# Fitting a helical minibinder to a metal-sensitive regulator

A histidine, the only one in the target sequence, sat at one end of the site we will be looking at. The target was a metal-sensitive transcriptional regulator from Bacillales, or possibly one domain of it.

Here is the target: MEYNKQTKNRLKRIEGQIRGVLKMMDENQGCDKVINQLSAVCSAVNHTIGVIVTENLKVCLLDQMNDEERSEELIKEAVNYLVRSNKK

And here is the starting minibinder, 91 residues long: SKEELKEHREKVMEKHKEEWQEELEKLQKLYDEFLEKMKKARKKGASKKKRRKILRKALKKYIKQAEEMLALQKKQAAEMKAILAAEAAAD

This is the structural model for those sequences.
């Protein structure tokens, strides 16, 4: 799958968020504040997964579903990823 | 008060969980419907063209539902950001 610059930029922002959490830990900030920021990181990762899954389905549709079994697997995987993104 | 803001945050978090669960149930129903339609089509010996039509319709429904779920995530993130900003300002 070819990933666009917008998707890669989402991940780069997540990188910055994680560095921010490390800085908060080095500053001995409260556990609740660190956990809140980690929760924001998790939400950003889940959103990025959802974007990738959605774009993969769109590519499958545009490629005219040339392989029925592979297309069914992509749908199953997409459902599983979206369900898993909220298990925590 | 800070306690009232924290209680509001916790209520919004619970609301967000419920909203997301409802969207997951819609997605699961679309998947079950697709599996049933494809299973029936194969039992009837439906042509490759007909099975492809079922698949195309399912993909369109999935893409639409996934986009609605992405929009919900964005809305929920914005609500939580505003709540956390209000808590910081009250400090």
């Amino acid at each position: 799958m070819e990933y666009n610059k917008q998707t890669k930029n989402r991940l780069k922002r997540i990188e910055g968020q994680i560095r921010g959490v490390l800085k908060m830990m080095d500053e001995n900030q409260g556990c609740d504040k660190v956990i809140n920021q980690l929760s924001a990181v998790c939400s950003a990762v889940n959103h990025t997964i959802g974007v990738i899954v959605t774009e993969n389905l769109k590519v499958c549709l545009l490629d005219q579903m040339n392989d029925e079994e592979r297309s069914e697997e992509l749908i199953k995987e997409a459902v599983n990823y979206l369900v898993r993104s909220n298990k925590k | 008060s800070k306690e009232e803001l924290k209680e509001h945050r916790e209520k919004v978090m619970e609301k967000h969980k419920e909203e997301w669960q409802e969207e997951l149930e819609k997605l699961q129903k679309l998947y079950d419907e697709f599996l049933e339609k494809m299973k029936k089509a194969r039992k009837k010996g439906a042509s490759k063209k007909k099975r492809r039509k079922i698949l195309r319709k399912a993909l369109k429904k999935y893409i639409k539902q996934a986009e609605e779920m992405l929009a919900l995530q964005k809305k929920q993130a914005a609500e939580m950001k505003a709540i956390l900003a209000a808590e910081a300002a009250a400090d």

Every structure and every change in binding here was predicted, and none was measured.

The binder engaged the target with two helices. Its first laid L24, L27, Y31 and F34 along the target from E72 to V83. Its second set L59 and I63 against target L57 and L61, then ran on to that histidine, H47. Each variant was made from the baseline, meaning the best design so far, and compared with it. All mutations were in the binder.

## 1. L70G

Replacing L70, on the second helix, with glycine was predicted to weaken binding greatly. The leucine had rested against target H47, G50 and V51, and without it no reliable bound arrangement emerged. Target G50 has no side chain, so the binder probably had to supply the bulk there, and glycine may also have destabilized the helix. The starting design remained the baseline.

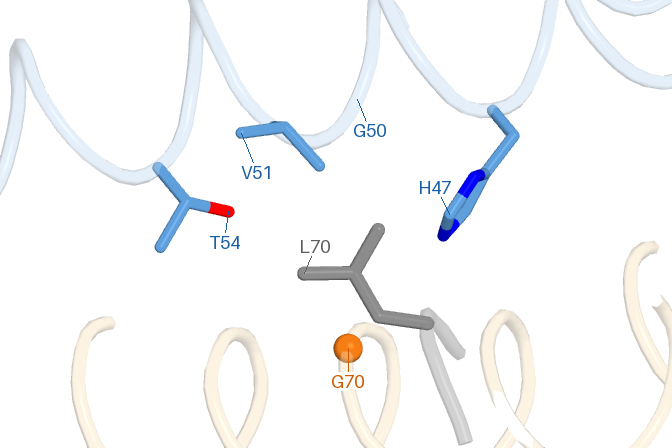
L70G beside target H47, G50, V51 and T54, with the old side chain in gray, the new in orange and target residues in blue. Throughout, dashed lines are the polar contacts of just the one model drawn; some don't hold up in repeat predictions, and the text doesn't count them.

## 2. E67W

One turn back along that helix, E67W was expected to hurt, and it was dropped. The glutamate had formed a salt bridge with target K58, whereas tryptophan lay against target V51 and T54. The new packing apparently could not pay for the lost charge pair.

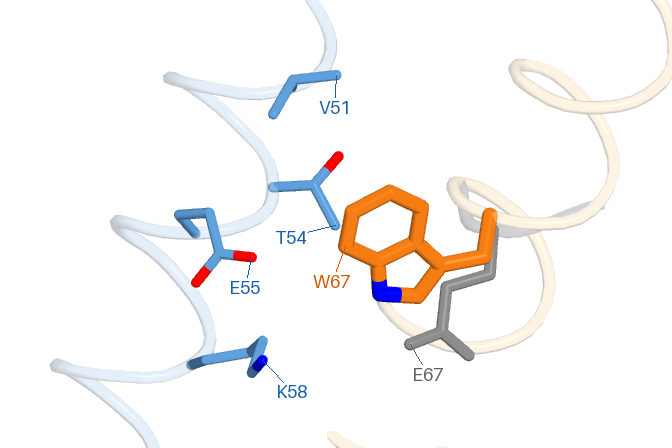
E67W with target V51, T54, E55 and K58.

## 3. L24W and Q28W

Together, the first-helix mutations L24W and Q28W were predicted to weaken binding. W24 kept leucine's contact with target V83. W28 settled against target V79 and V83, where glutamine had only grazed V79. The added contact did not explain the setback, and neither tryptophan could be blamed individually. Both were discarded.

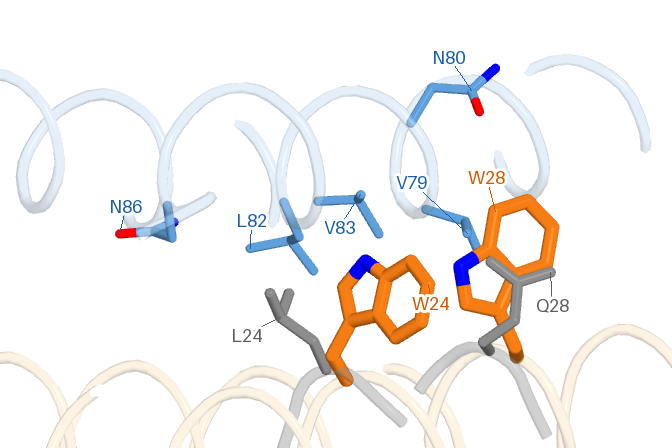
L24W and Q28W with target V79, N80, L82, V83 and N86.

## 4. L70Q

Back on the second helix, the prediction for L70Q was weaker binding, so leucine stayed. Glutamine still covered target H47, G50 and V51, and it added hydrogen bonds to T54 and the G50 backbone. Binder Q73 gained one to the backbone of target S43, while binder A66 lost contact with T54. Burying an amide means stripping away its water, which may have cost more than the new bonds returned.

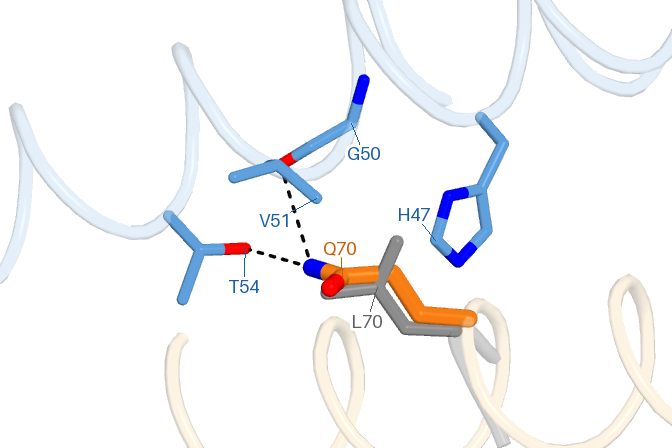
L70Q among target H47, G50, V51 and T54.

## 5. E67M and M69V

Pairing E67M with M69V on the second helix was expected to hurt. M67 only brushed target T54 and K58, with the salt bridge gone. V69 lost methionine's faint contact with target L82, and binder L27 came away from target V79. The missing charge was a plausible cause, but so was valine's poor fit to helices. The baseline held.

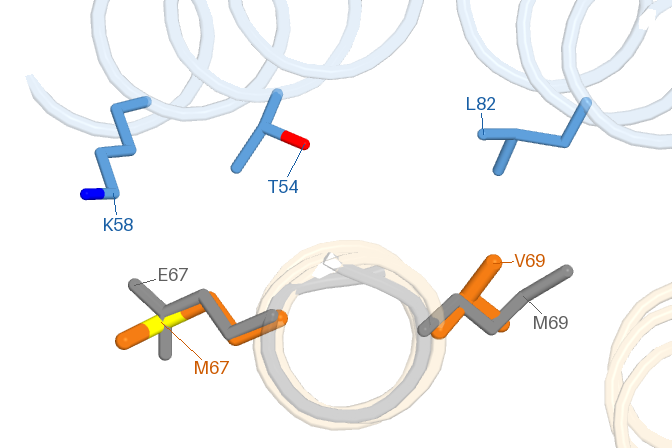
E67M and M69V with target T54, K58 and L82.

## 6. L84D

Toward the end of the second helix, L84D was predicted to strengthen binding. Leucine had just grazed target N36, aspartate just grazed target Q37, and elsewhere binder R56 lost its packing against target L61. These contacts offered no clear explanation, although a charged side chain may have suited the watery rim of the interface better than a greasy one. This variant became the baseline.

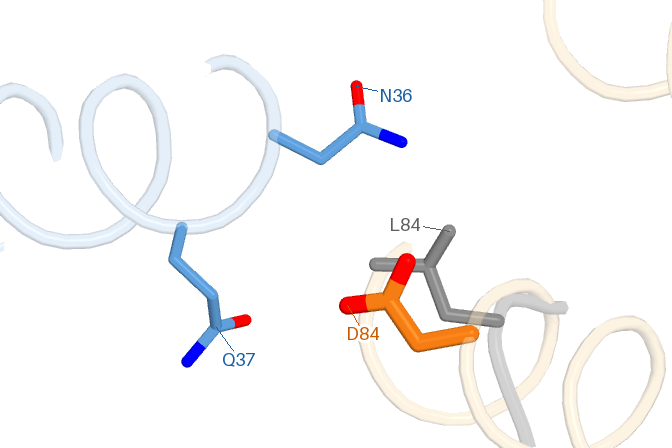
L84D near target N36 and Q37.

## 7. L24T and L70V

With one mutation on each helix, L24T and L70V left predicted binding about the same, and neither was kept. T24 still met target V83, while V70 held target H47 and G50 but no longer reached V51. Binder M69 gained contact with target L82, and binder Q73 moved its hydrogen bond from H47 to the backbone of target N46. In this pairing, a smaller hydrophobic residue seemed sufficient at position 70.

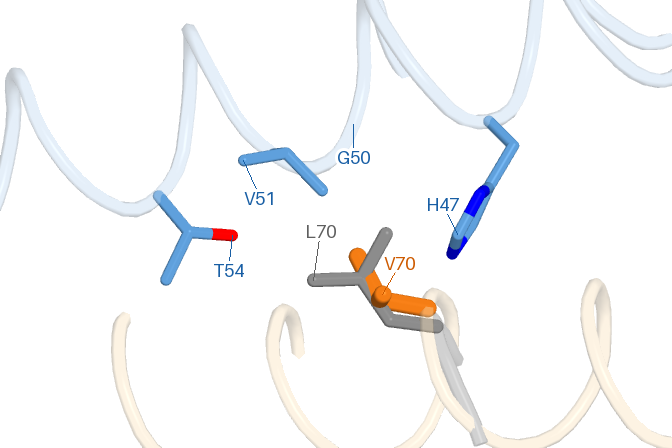
L70V with target H47, G50, V51 and T54.

## 8. E18A and R42K

On the first helix, E18A with R42K was expected neither to help nor to hurt. Position 18 had no lasting contact with the target in either form. Lysine at 42 reproduced arginine's salt bridges to target E68 and E72, suggesting that either positive side chain could serve this acidic patch. The baseline was unchanged.

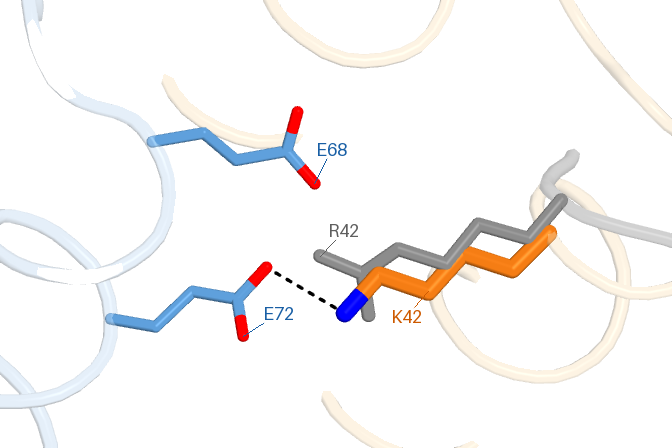
R42K with target E68 and E72.

## 9. E67S

The single mutation E67S was predicted to weaken binding and was set aside. Short and uncharged, serine gave up the salt bridge to target K58 and scarcely reached target T54. Large and small replacements had now both fared poorly at this second-helix position, which pointed to the charge pair as the useful feature.

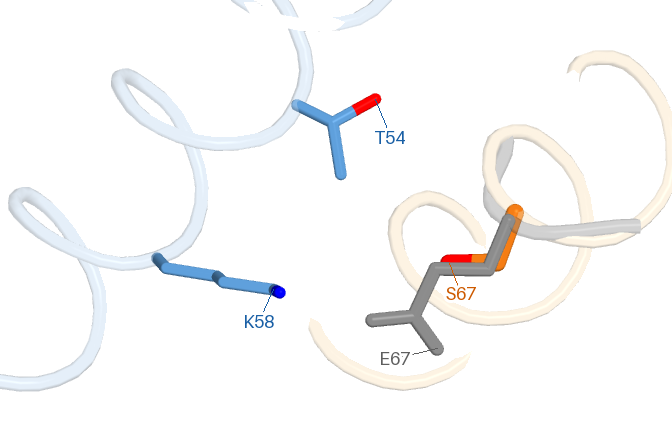
E67S with target T54 and K58.

## 10. R52K

Early in the second helix, R52K made no appreciable difference to predicted binding. In the baseline, arginine only skimmed the target loop of Q64, M65 and N66. Lysine lay against Q64 and M65 and donated a hydrogen bond to the Q64 backbone. Such contacts on a loop may be worth little when water competes for them. Arginine was retained.

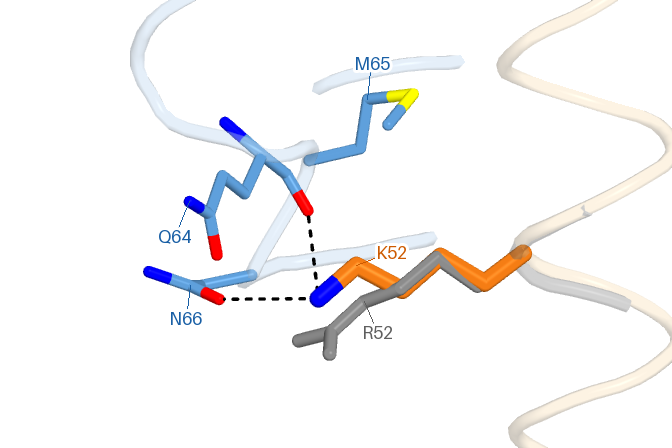
R52K beside target Q64, M65 and N66.

## 11. M13Q

M13Q, on the first helix, was predicted to be neutral and was not carried forward. Neither methionine nor glutamine made a persistent contact with the target, so the added polarity presumably had little way to affect the interface.

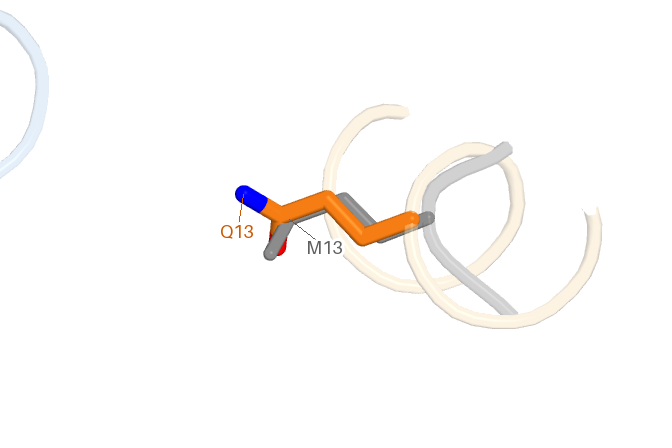
M13Q, with no target residue near enough to be drawn.

## 12. A66Q

In the middle of the second helix, A66Q was expected to hurt badly. Glutamine touched target T54 as alanine had, but the whole binder shifted. Binder Y62 gained contact with target T54 and L57, while binder W20, L24 and L55 parted from target N86, V83 and S71, respectively. There was probably too little room for the longer side chain, so a local change disturbed both helices. Alanine stayed.

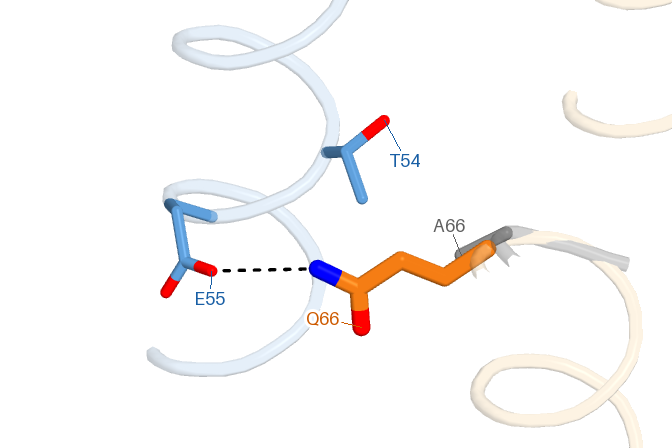
A66Q with target T54 and E55, the old binder superimposed on the new pose.

## 13. K48R

Near the start of the second helix, K48R left expected binding essentially where it was. Lysine had made glancing contact with target N66, and arginine found no steady partner. The swap preserved the charge at a peripheral position, where little seemed to be at stake. The baseline stood.

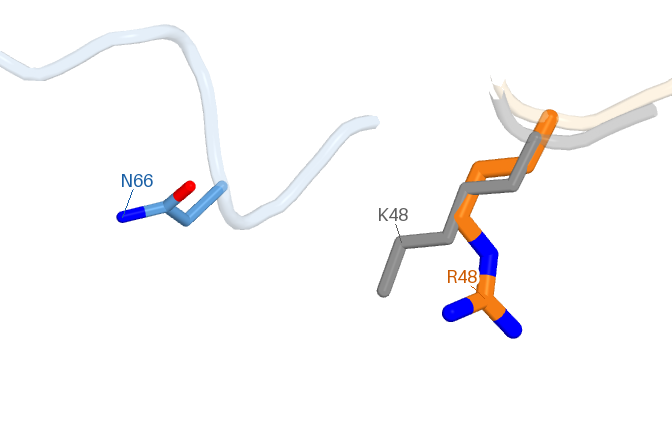
K48R near target N66.

## 14. L24Q and Y62V

Combining L24Q on the first helix with Y62V on the second was predicted to strengthen binding. Q24 stayed against target V83 and added a hydrogen bond to the backbone of target L82. Tyrosine at 62 had leaned on target I75, whereas valine only brushed I75 and L57. Binder L27 gained target V83, binder L70 took over from A66 against target T54, and binder W20 lost its packing with target N86.

The gain might have come from the hydrogen bond, or from a smaller residue at 62 letting the helices settle. This variant could not separate the two, and both mutations joined L84D in the baseline.

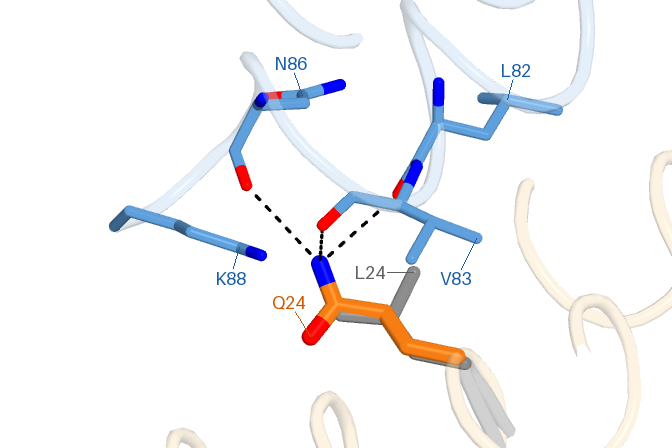
L24Q with target L82, V83, N86 and K88.

## 15. W20M and R56F

Predicted binding held level when W20M was combined with R56F, and neither was adopted. On the first helix, M20 lost tryptophan's light touch on target L82. On the second, F56 covered target L61 as well as M65, which arginine already reached. Binder M69 gained L82, while binder L70 lost target T54. Extra hydrophobic contact beside the loop brought no evident net benefit.

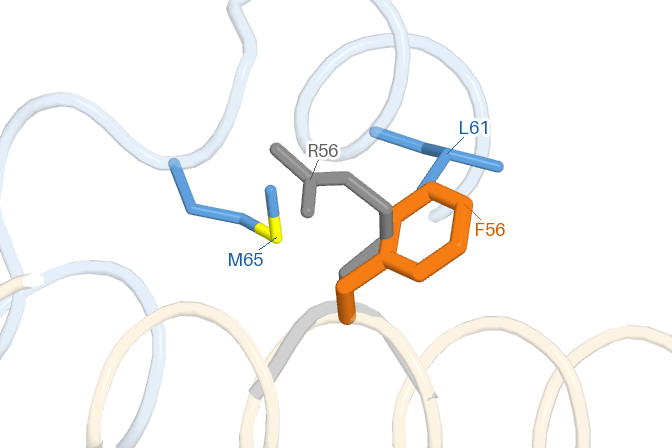
R56F with target L61 and M65.

## 16. W20M and Q73M

W20M with the second-helix mutation Q73M was expected to have little effect. M20 again had no stable partner, and M73 remained against target H47 without glutamine's hydrogen bond. Once more, binder M69 gained target L82 and binder L70 lost target T54. The bond to the histidine appeared dispensable when packing remained. The baseline did not move.

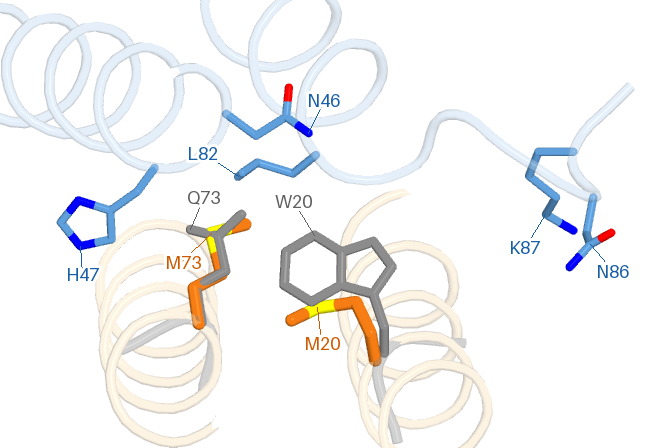
Q73M and W20M with target N46, H47, L82, N86 and K87.

## 17. Q24L and R42K

The reversion Q24L, together with R42K, was predicted to bind about as well as the baseline, which stayed in place. Leucine kept target V83 but lost the bond to the L82 backbone, and K42 maintained the salt bridges to target E68 and E72. Binder W20 packed against target N86, and both it and binder Q73 hydrogen-bonded to that residue. Binder L27, F34 and L70 lost target V83, E72 and T54, respectively. The Q24 hydrogen bond therefore looked optional, perhaps because other contacts replaced it.

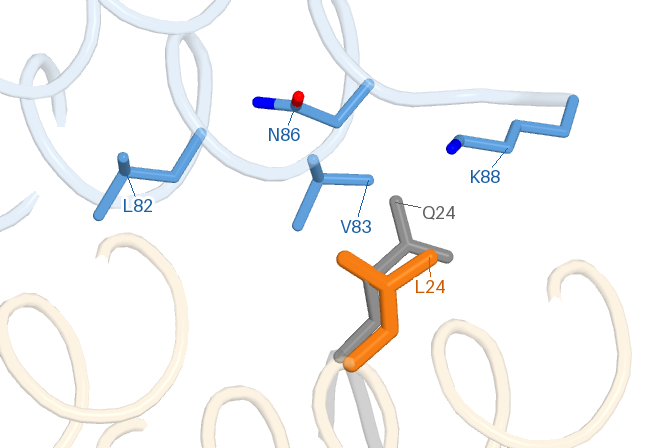
Q24L with target L82, V83, N86 and K88.

## 18. R56E

Reversing a charge on the second helix with R56E produced no clear change in predicted binding. Glutamate lay against target M65 as arginine had, and binder R52 regained a hydrogen bond to the backbone of target Q64. Position 56 probably contributed through the carbon portion of its side chain, whatever its charge. The mutation was not retained.

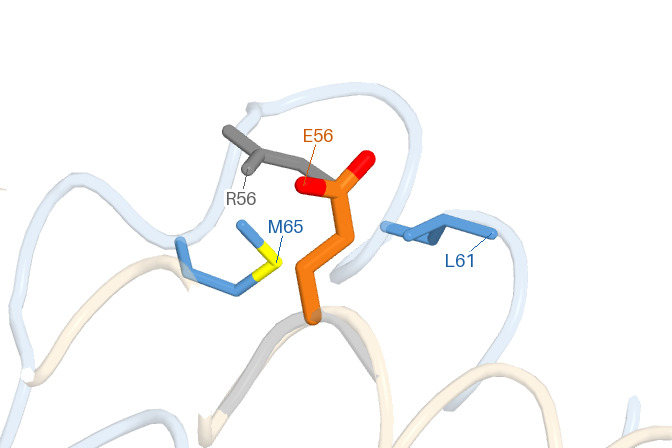
R56E with target L61 and M65.

## 19. Q73M and K74A

The neighbouring second-helix mutations Q73M and K74A were expected to leave binding much as it was. M73 exchanged the hydrogen bond to target H47 for packing across N46 and H47. A74 grazed H47, where lysine had made no consistent contact, and binder L70 lost target T54. Methionine again seemed an adequate substitute for glutamine, and the baseline was kept.

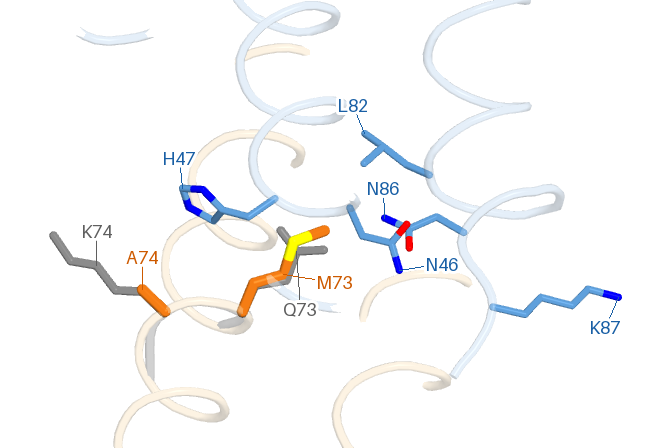
Q73M and K74A with target N46, H47, L82, N86 and K87.

## What the predictions favored

The best design was variant 14, carrying L24Q, Y62V and L84D: SKEELKEHREKVMEKHKEEWQEEQEKLQKLYDEFLEKMKKARKKGASKKKRRKILRKALKKVIKQAEEMLALQKKQAAEMKAIDAAEAAAD

It was predicted to bind far more strongly than the starting design, and its interface was modelled with confidence.

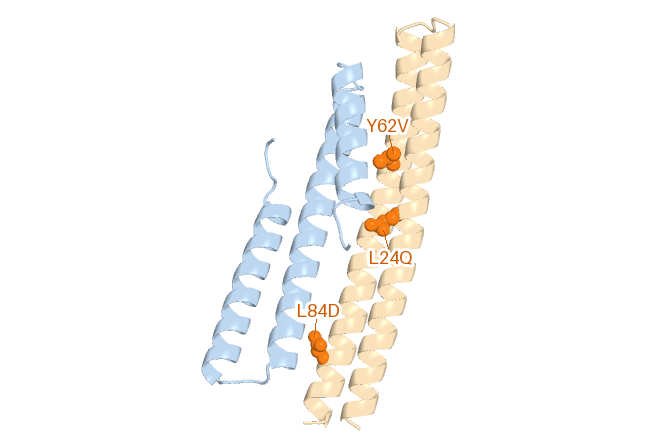
The whole final complex, with the target in pale blue, the binder in pale orange and side chains that differ from the start as orange spheres.

The modelled interface rested on a hydrophobic face spread over both helices. Binder L27, Y31 and F34 covered the target helix bearing I75, V79 and V83, while binder L55, L59 and I63 gathered around target L57, L61 and M65. These binder positions were never mutated, so their importance was inferred from contacts alone.

Among the positions tested, the predictions favored a hydrophobic side chain at 70 over target G50, with leucine retained and valine tolerated in one pairing. They favored a small residue at 66 and a glutamate at 67, opposite target K58. Arginine or lysine served at 42, facing target E68 and E72, and glutamine or methionine at 73, against target H47. Aspartate was preferred to leucine at 84, and Q24 with V62 was favored as a pair. Binder positions 13, 18, 20, 48, 52 and 56 accepted the changes tried.

What the predictions argued against was glycine or a polar amide at 70, a long side chain such as glutamine at 66, tryptophans together at 24 and 28, and giving up the negative charge at 67.